# Mutations at the interface between a minibinder and an ATPase

The binder covered a surface of the target, an ATPase or one domain of it, made mostly of loops, where exposed aromatic side chains lay among charged and polar ones. The starting design was a helical minibinder of 93 residues. All structures and binding effects described here were predicted by computation, and none is an experimental finding.

Target sequence: MSLTTGPIENVGNQPANANKVRVKILNRTAGPLTGVARVFRLDGSLVLIEQVNFNVNSNASTFATLSLVHPAFGQAFEYEVQIVPNQPGGLYSVYGLTAESVIITAQRVVNSELTQFL

Starting binder sequence: FSRRERRVLRRVYRELQRLYRRYGERRGREAVEEFARRYGLSEDEARLLYAAFRQARNFREFLRALRENLRRAREEGDGVSWAEVYRKLRRNS

Predicted structure:
Amino acid sequence: MSLTTGPIENVGNQPANANKVRVKILNRTAGPLTGVARVFRLDGSLVLIEQVNFNVNSNASTFATLSLVHPAFGQAFEYEVQIVPNQPGGLYSVYGLTAESVIITAQRVVNSELTQFL
Amino acid sequence: FSRRERRVLRRVYRELQRLYRRYGERRGREAVEEFARRYGLSEDEARLLYAAFRQARNFREFLRALRENLRRAREEGDGVSWAEVYRKLRRNS
Repeated sequence: MSLTTGPIENVGNQPANANKVRVKILNRTAGPLTGVARVFRLDGSLVLIEQVNFNVNSNASTFATLSLVHPAFGQAFEYEVQIVPNQPGGLYSVYGLTAESVIITAQRVVNSELTQFL
Repeated sequence: FSRRERRVLRRVYRELQRLYRRYGERRGREAVEEFARRYGLSEDEARLLYAAFRQARNFREFLRALRENLRRAREEGDGVSWAEVYRKLRRNS
């Protein structure tokens, strides 16, 4: 069961636009929770910026930080975050962050806002 | 880059400086849209040049960053051709 934020606008934000995203991962299940988080640039050709694996023990939490800066195209003006877990039951949230790790409130996606896609 | 290419890119660099001063970091999309329109560039082509500009503190760094961005785009098969970009930049300079 794969999840997406859908498209997120990354211009005009205070104090700055997002330079990275933080994916929060909470495992309330009895077994391990593993998977991949991905960030795509959407302002132009659709390309992967970064992906990271996660592995979270039962009844634990972690986070992953992914860059919004493509090595050739720069900071994405529009992006998507995908979360692709290997087991059911994970809980997730996404935060757009400035380079200084300041949370951009307009770029917060809580668990109920994530959309299943396949 | 050749001497002729550098002359065109110096003009492009000055235009990117003008756009950045007008729009600022937060309105980078508007700067890139105007830049792309002026030079007849695709969105990817304009973004590649703009990214090189943002990585650089001066013209020499701009040329270095542009070369690196072109290399990285080619390795990923993203379809950006310097020959095509240069032709567009020269034609509209």

Every mutation was in the binder, and each variant was made from, and compared with, the best design so far.

## R47→V

Binder R47, in helix 3, formed a salt bridge with target D43, hydrogen-bonded to the backbone of F73 and Q75, and lay against F73 and F77, close to the like-charged R41. When valine was introduced, the prediction was much looser binding. The complex could not be modelled with confidence. Valine is short and nonpolar, so it probably could not replace the arginine's polar links.

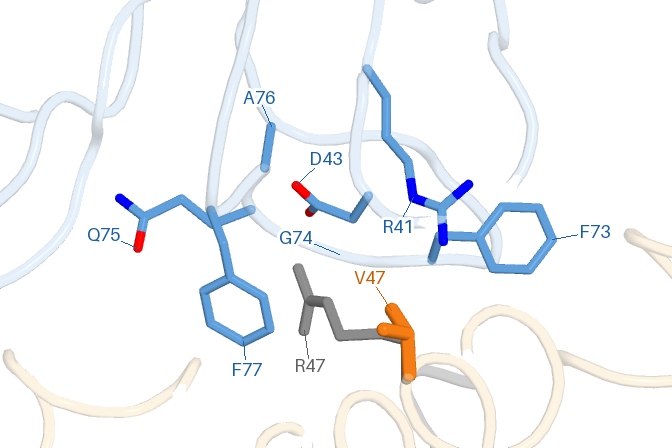
Binder R47→V with target R41, D43, F73, Q75 and F77, showing the old side chain in gray, the new one in orange and target residues in blue. In every panel, a dashed line is a polar contact in that particular model; a bond that most other predictions lack is treated as absent in the text.

## E43→I

Binder E43, also in helix 3, rested against target G44 and the like-charged D43. For isoleucine, the predicted outcome was essentially no change in affinity. I43 touched G44, and binder R26 and R29 gained hydrogen bonds to the target backbone. Removing the charge repulsion was apparently not enough, and the starting design was kept.

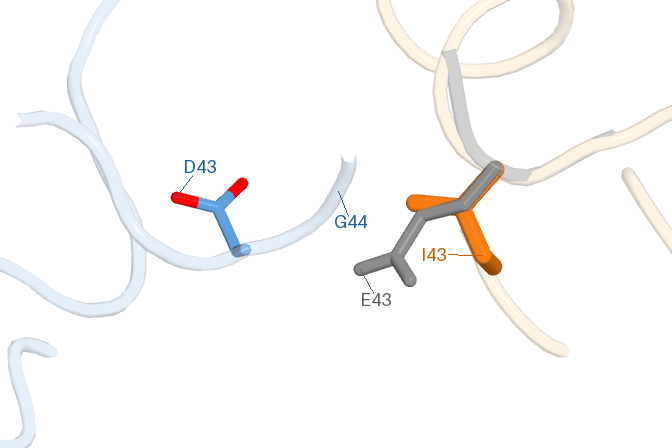
Binder E43→I with target D43 and G44.

## E43→L

Leucine replaced the same glutamate beside target D43 and G44. Compared with the best design so far, it produced equivalent predicted binding. L43 only grazed target R41, D43 and G44, suggesting that this position contributed little.

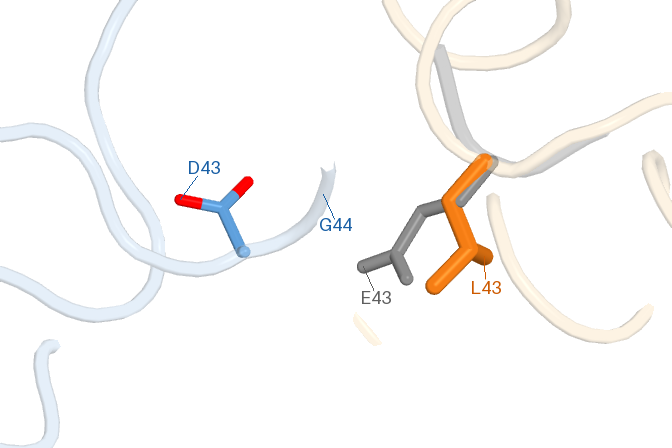
Binder E43→L with target D43 and G44.

## E43→S + R47→M

This pair replaced the glutamate beside target D43 and the arginine that linked D43 to the loop bearing F73. Set against the best design so far, the variant was predicted to be a weaker binder. S43 hardly reached the target, while M47 lay against target R41, D43 and F77 without a salt bridge or hydrogen bonds. Losing those links was a plausible cause, although neither mutation was tested alone.

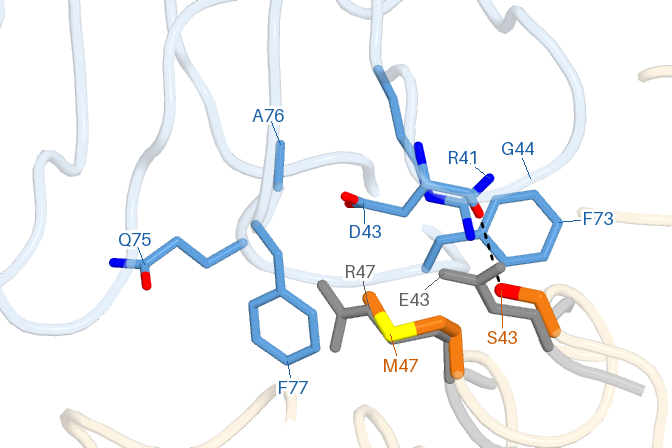
Binder E43→S + R47→M with target R41, D43, G44, F73 and F77.

## E43→I + R47→Q

The same residues, E43 beside target G44 and R47 near target R41 and D43, became isoleucine and glutamine. Introducing the pair was predicted to raise binding to the target. Q47 hydrogen-bonded to target R41, D43 and the Q75 backbone while staying against F73 and F77, and I43 touched D43 and G44.

Because E43→I alone had been neutral, glutamine probably supplied the gain, at least alongside I43. Its uncharged amide both donates and accepts hydrogen bonds, which suits a site holding opposite charges. Both mutations were carried forward.

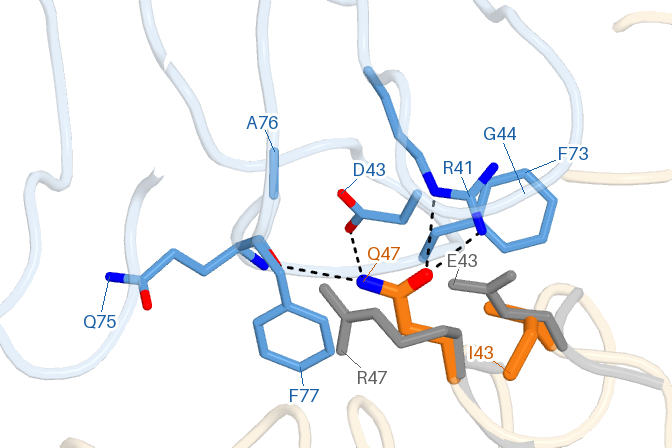
Binder E43→I + R47→Q with target R41, D43, G44, F73, Q75 and F77.

## R38→K

Binder R38, in helix 2, had no persistent contact with the target. In terms of predicted binding, lysine left the binder on par with the best design so far. K38 kept the charge and likewise stayed clear of the target, which probably explained the indifference. It was not retained.

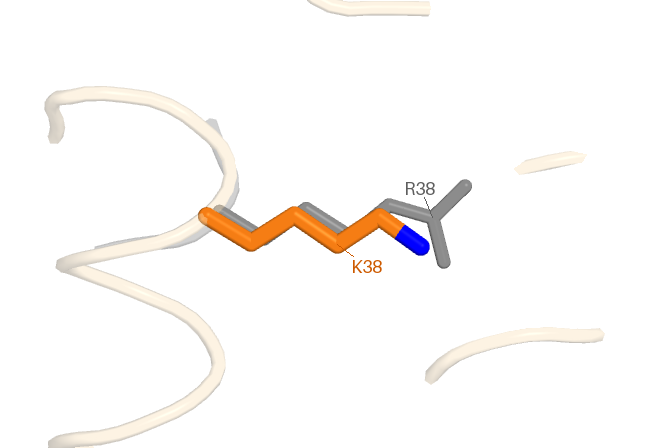
Binder R38→K, with no target residue close enough to be drawn.

## R29→E

Binder R29, in helix 2, formed salt bridges with target E9 and E78, lay against V11 and F77, and hydrogen-bonded to the F77 backbone. With glutamate introduced, the model indicated far looser binding. The binder adopted a different pose, with E29 touching target R22 and F63 and pairing with K24. The reversed charge was presumably repelled by the target glutamates at the original site.

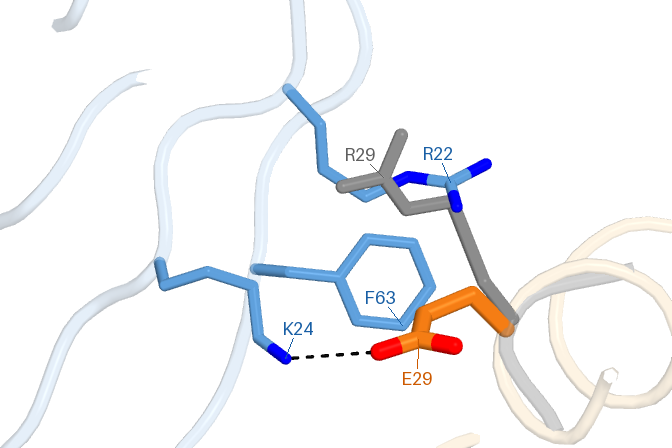
Binder R29→E with target R22, K24 and F63, the old binder laid onto the new pose.

## V32→W

Binder V32, in helix 2, sat against target F77. For tryptophan, the predicted outcome was a large loss of affinity. No reliable placement of the binder emerged. The bulky indole may have overfilled the space beside F77.

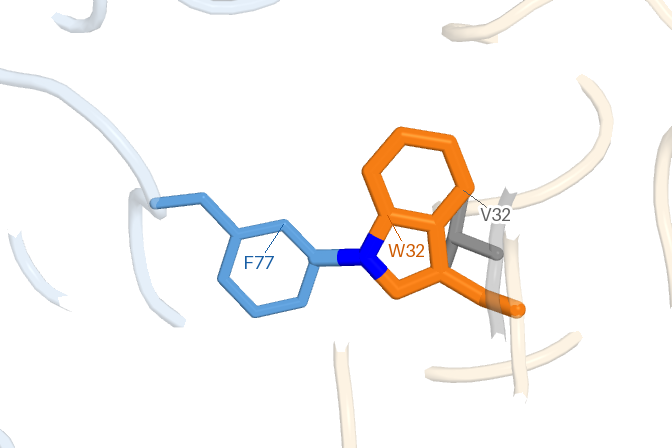
Binder V32→W with target F77.

## R72→Y

Binder R72, in helix 4, touched target P71. Compared with the best design so far, tyrosine produced tighter predicted binding. Y72 spread across target H70, P71 and A72, although binder E76 lost its hydrogen bond to H70. Aromatic rings often sit well against proline and histidine, and the broader contact probably outweighed that loss. The mutation was carried forward.

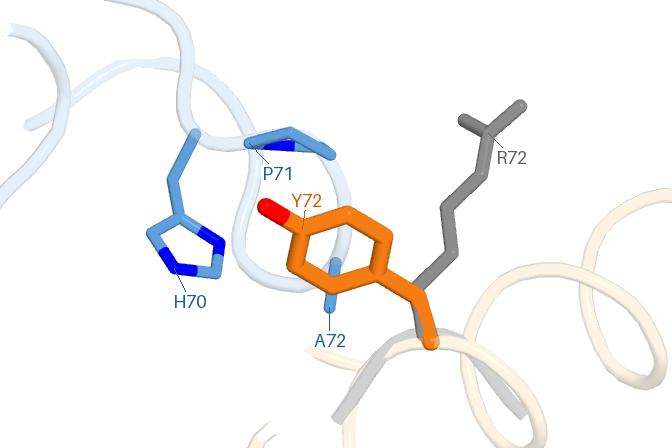
Binder R72→Y with target H70, P71 and A72.

## L48→Y + Y72→F

Binder L48, in helix 3, leaned on target F73, and Y72 covered target H70, P71 and A72. Set against the best design so far, the double variant was predicted to be a much weaker binder. Its binding geometry was too uncertain to assign contacts. Crowding of F73 by Y48 seemed likelier than an effect of the missing hydroxyl at position 72, but the two could not be separated.

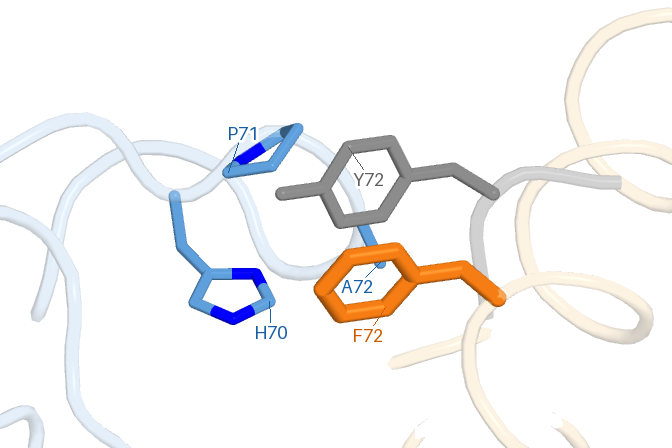
Binder Y72→F with target H70, P71 and A72.

## D78→L

Binder D78, in the loop after helix 4, placed a carboxylate against target F73. Introducing leucine was predicted to strengthen binding. L78 kept the F73 contact and binder Y50 came to rest on target F77, while binder R26 and R29 lost some close contact with target G12 and E78, respectively. A nonpolar side chain probably suited the phenyl ring better than a charge that is costly to remove from water. L78 was carried forward.

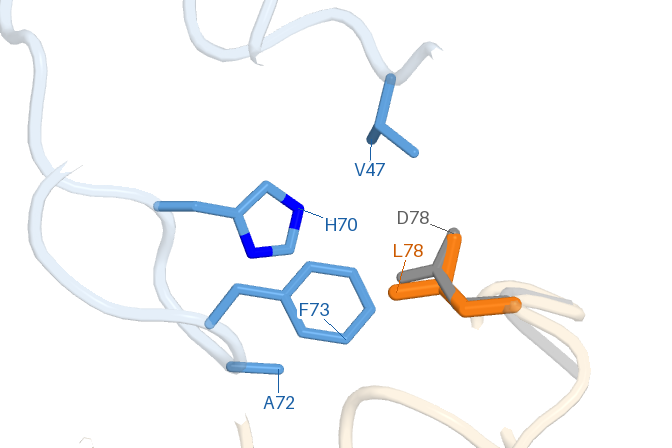
Binder D78→L with target V47, H70, A72 and F73.

## F35→L

Binder F35, in helix 2, made no lasting contact with the target. In predicted binding, leucine left the binder level with the best design so far. L35 also lay outside the interface, and a hydrogen bond gained between binder R26 and target Q14 brought no evident benefit. F35 was kept.

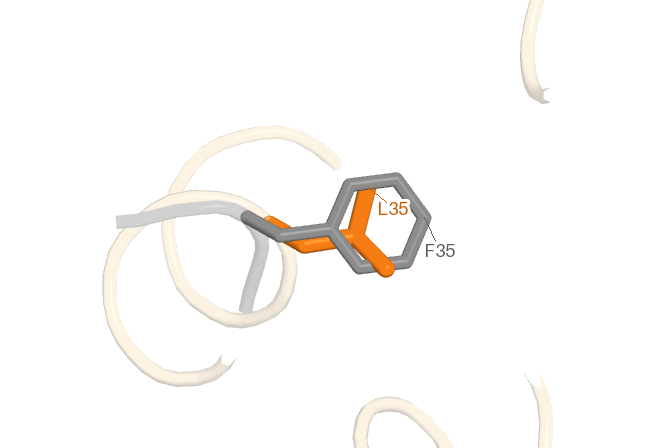
Binder F35→L, with no target residue close enough to be drawn.

## F35→L + Y39→F

Like F35, binder Y39 lay in helix 2 without consistently touching the target. When both were mutated, predicted binding held steady. Neither new side chain engaged the target, the likely reason for the tolerance, although binder R26 again bonded to target Q14. The pair was not retained.

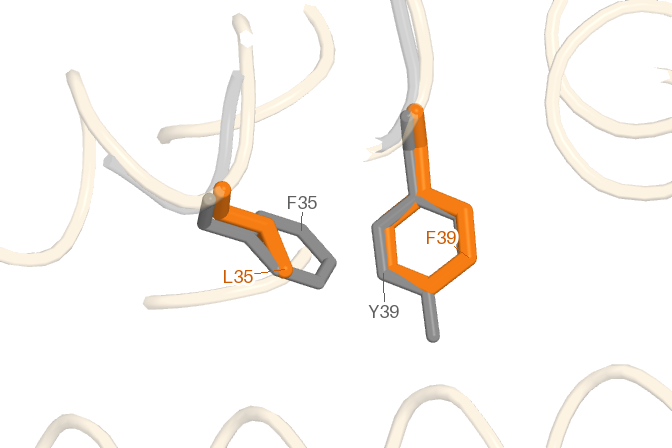
Binder F35→L + Y39→F, with no target residue close enough to be drawn.

## D44→N + L78→K

Binder D44, in helix 3, formed a salt bridge with target R41, hydrogen-bonded to the side chain and backbone of S45, and touched F73, as did binder L78. For this pair, the predicted outcome was a large loss of affinity. N44 hydrogen-bonded to R41 and S45 but lacked the salt bridge, and K78 left F73 for target V47. Binder Q47 also lost its hold on target F73 and the Q75 backbone. The weakened polar anchor, the uncovering of F73, or both could have been responsible.

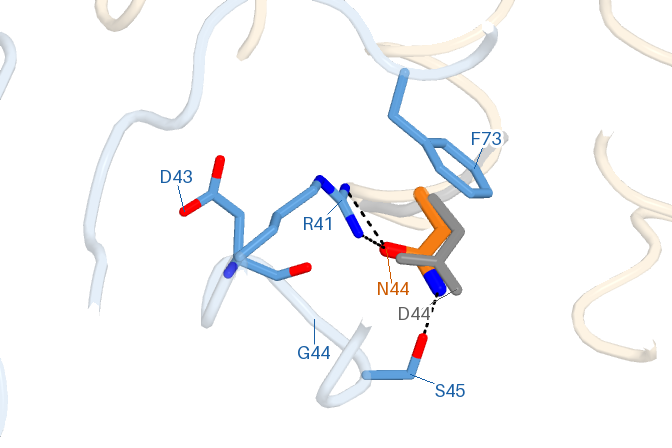
Binder D44→N with target R41, D43, G44, S45 and F73.

## R26→M + N69→D

Binder R26, in a loop, touched target A16 and made hydrogen bonds involving backbone atoms with G12, N13 and N17. Binder N69, in helix 4, touched target A72. Compared with the best design so far, the pair produced looser predicted binding. M26 lay along G12, N13 and A16 but stayed hydrogen-bonded only to G12. D69 still touched A72, whereas binder Y72 no longer did. The lost hydrogen bonds or the new charge beside a nonpolar patch may have mattered, but neither was isolated.

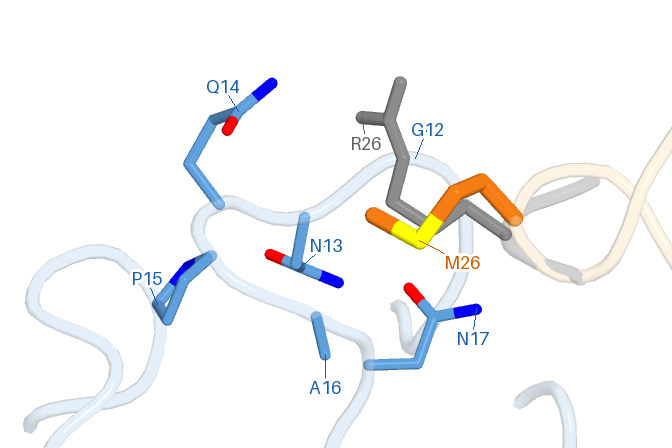
Binder R26→M with target G12, N13, A16 and N17.

## D44→E

Here binder D44, which linked target R41 and S45 beside F73, was lengthened by a methylene group. Set against the best design so far, the variant was predicted to be a far weaker binder. E44 kept the F73 contact and the bond to the S45 backbone but lost R41 and the S45 side chain. Binder I43, Q47 and Y50 also lost contacts. Since the charge was unchanged, the site apparently required the shorter reach of aspartate.

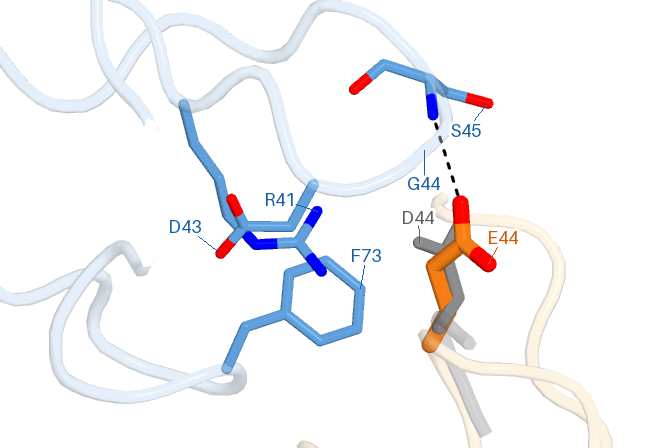
Binder D44→E with target R41, D43, G44, S45 and F73.

## The final design and what the target favored

The best design overall carried E43→I + R47→Q + R72→Y + D78→L. It was predicted to bind far better than the starting design, and its interface was modelled with confidence.

Final binder sequence: FSRRERRVLRRVYRELQRLYRRYGERRGREAVEEFARRYGLSIDEAQLLYAAFRQARNFREFLRALRENLRYAREEGLGVSWAEVYRKLRRNS

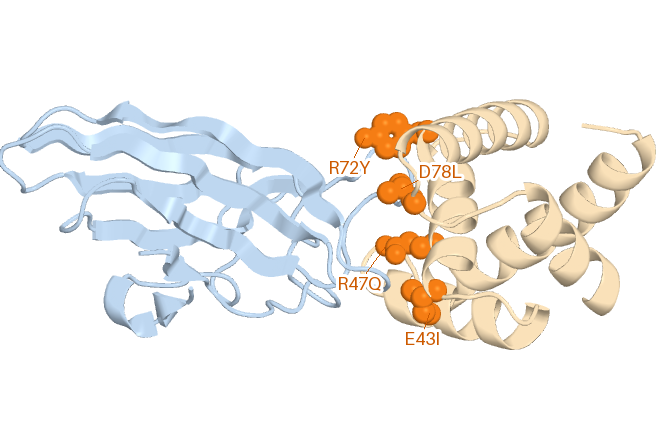
The final complex, with the target in pale blue, the binder in pale orange and the side chains that differ from the start as orange spheres.

The predictions favored a largely nonpolar cover over the target's exposed phenylalanines, with binder L48, A51, L78 and V80 against F73, and V32 and Y50 against F77. They also favored tyrosine at binder position 72, across target H70, P71 and A72.

Around this cover, the preferred polar side chains were specific: a positive arginine at 29 for target E9 and E78, a short aspartate at 44 for R41 and S45, and a neutral glutamine at 47 for R41, D43 and the Q75 backbone. Binder R26 and N69 appeared worth keeping, though they were only changed together. Positions 35, 38, 39 and 43 tolerated the substitutions tried.

The predictions argued against reversing the charge at 29, lengthening the acid at 44, placing tryptophan at 32 or putting a nonpolar residue at 47. Less certainly, since these came from paired mutations, they also disfavored asparagine at 44, tyrosine at 48 and lysine at 78.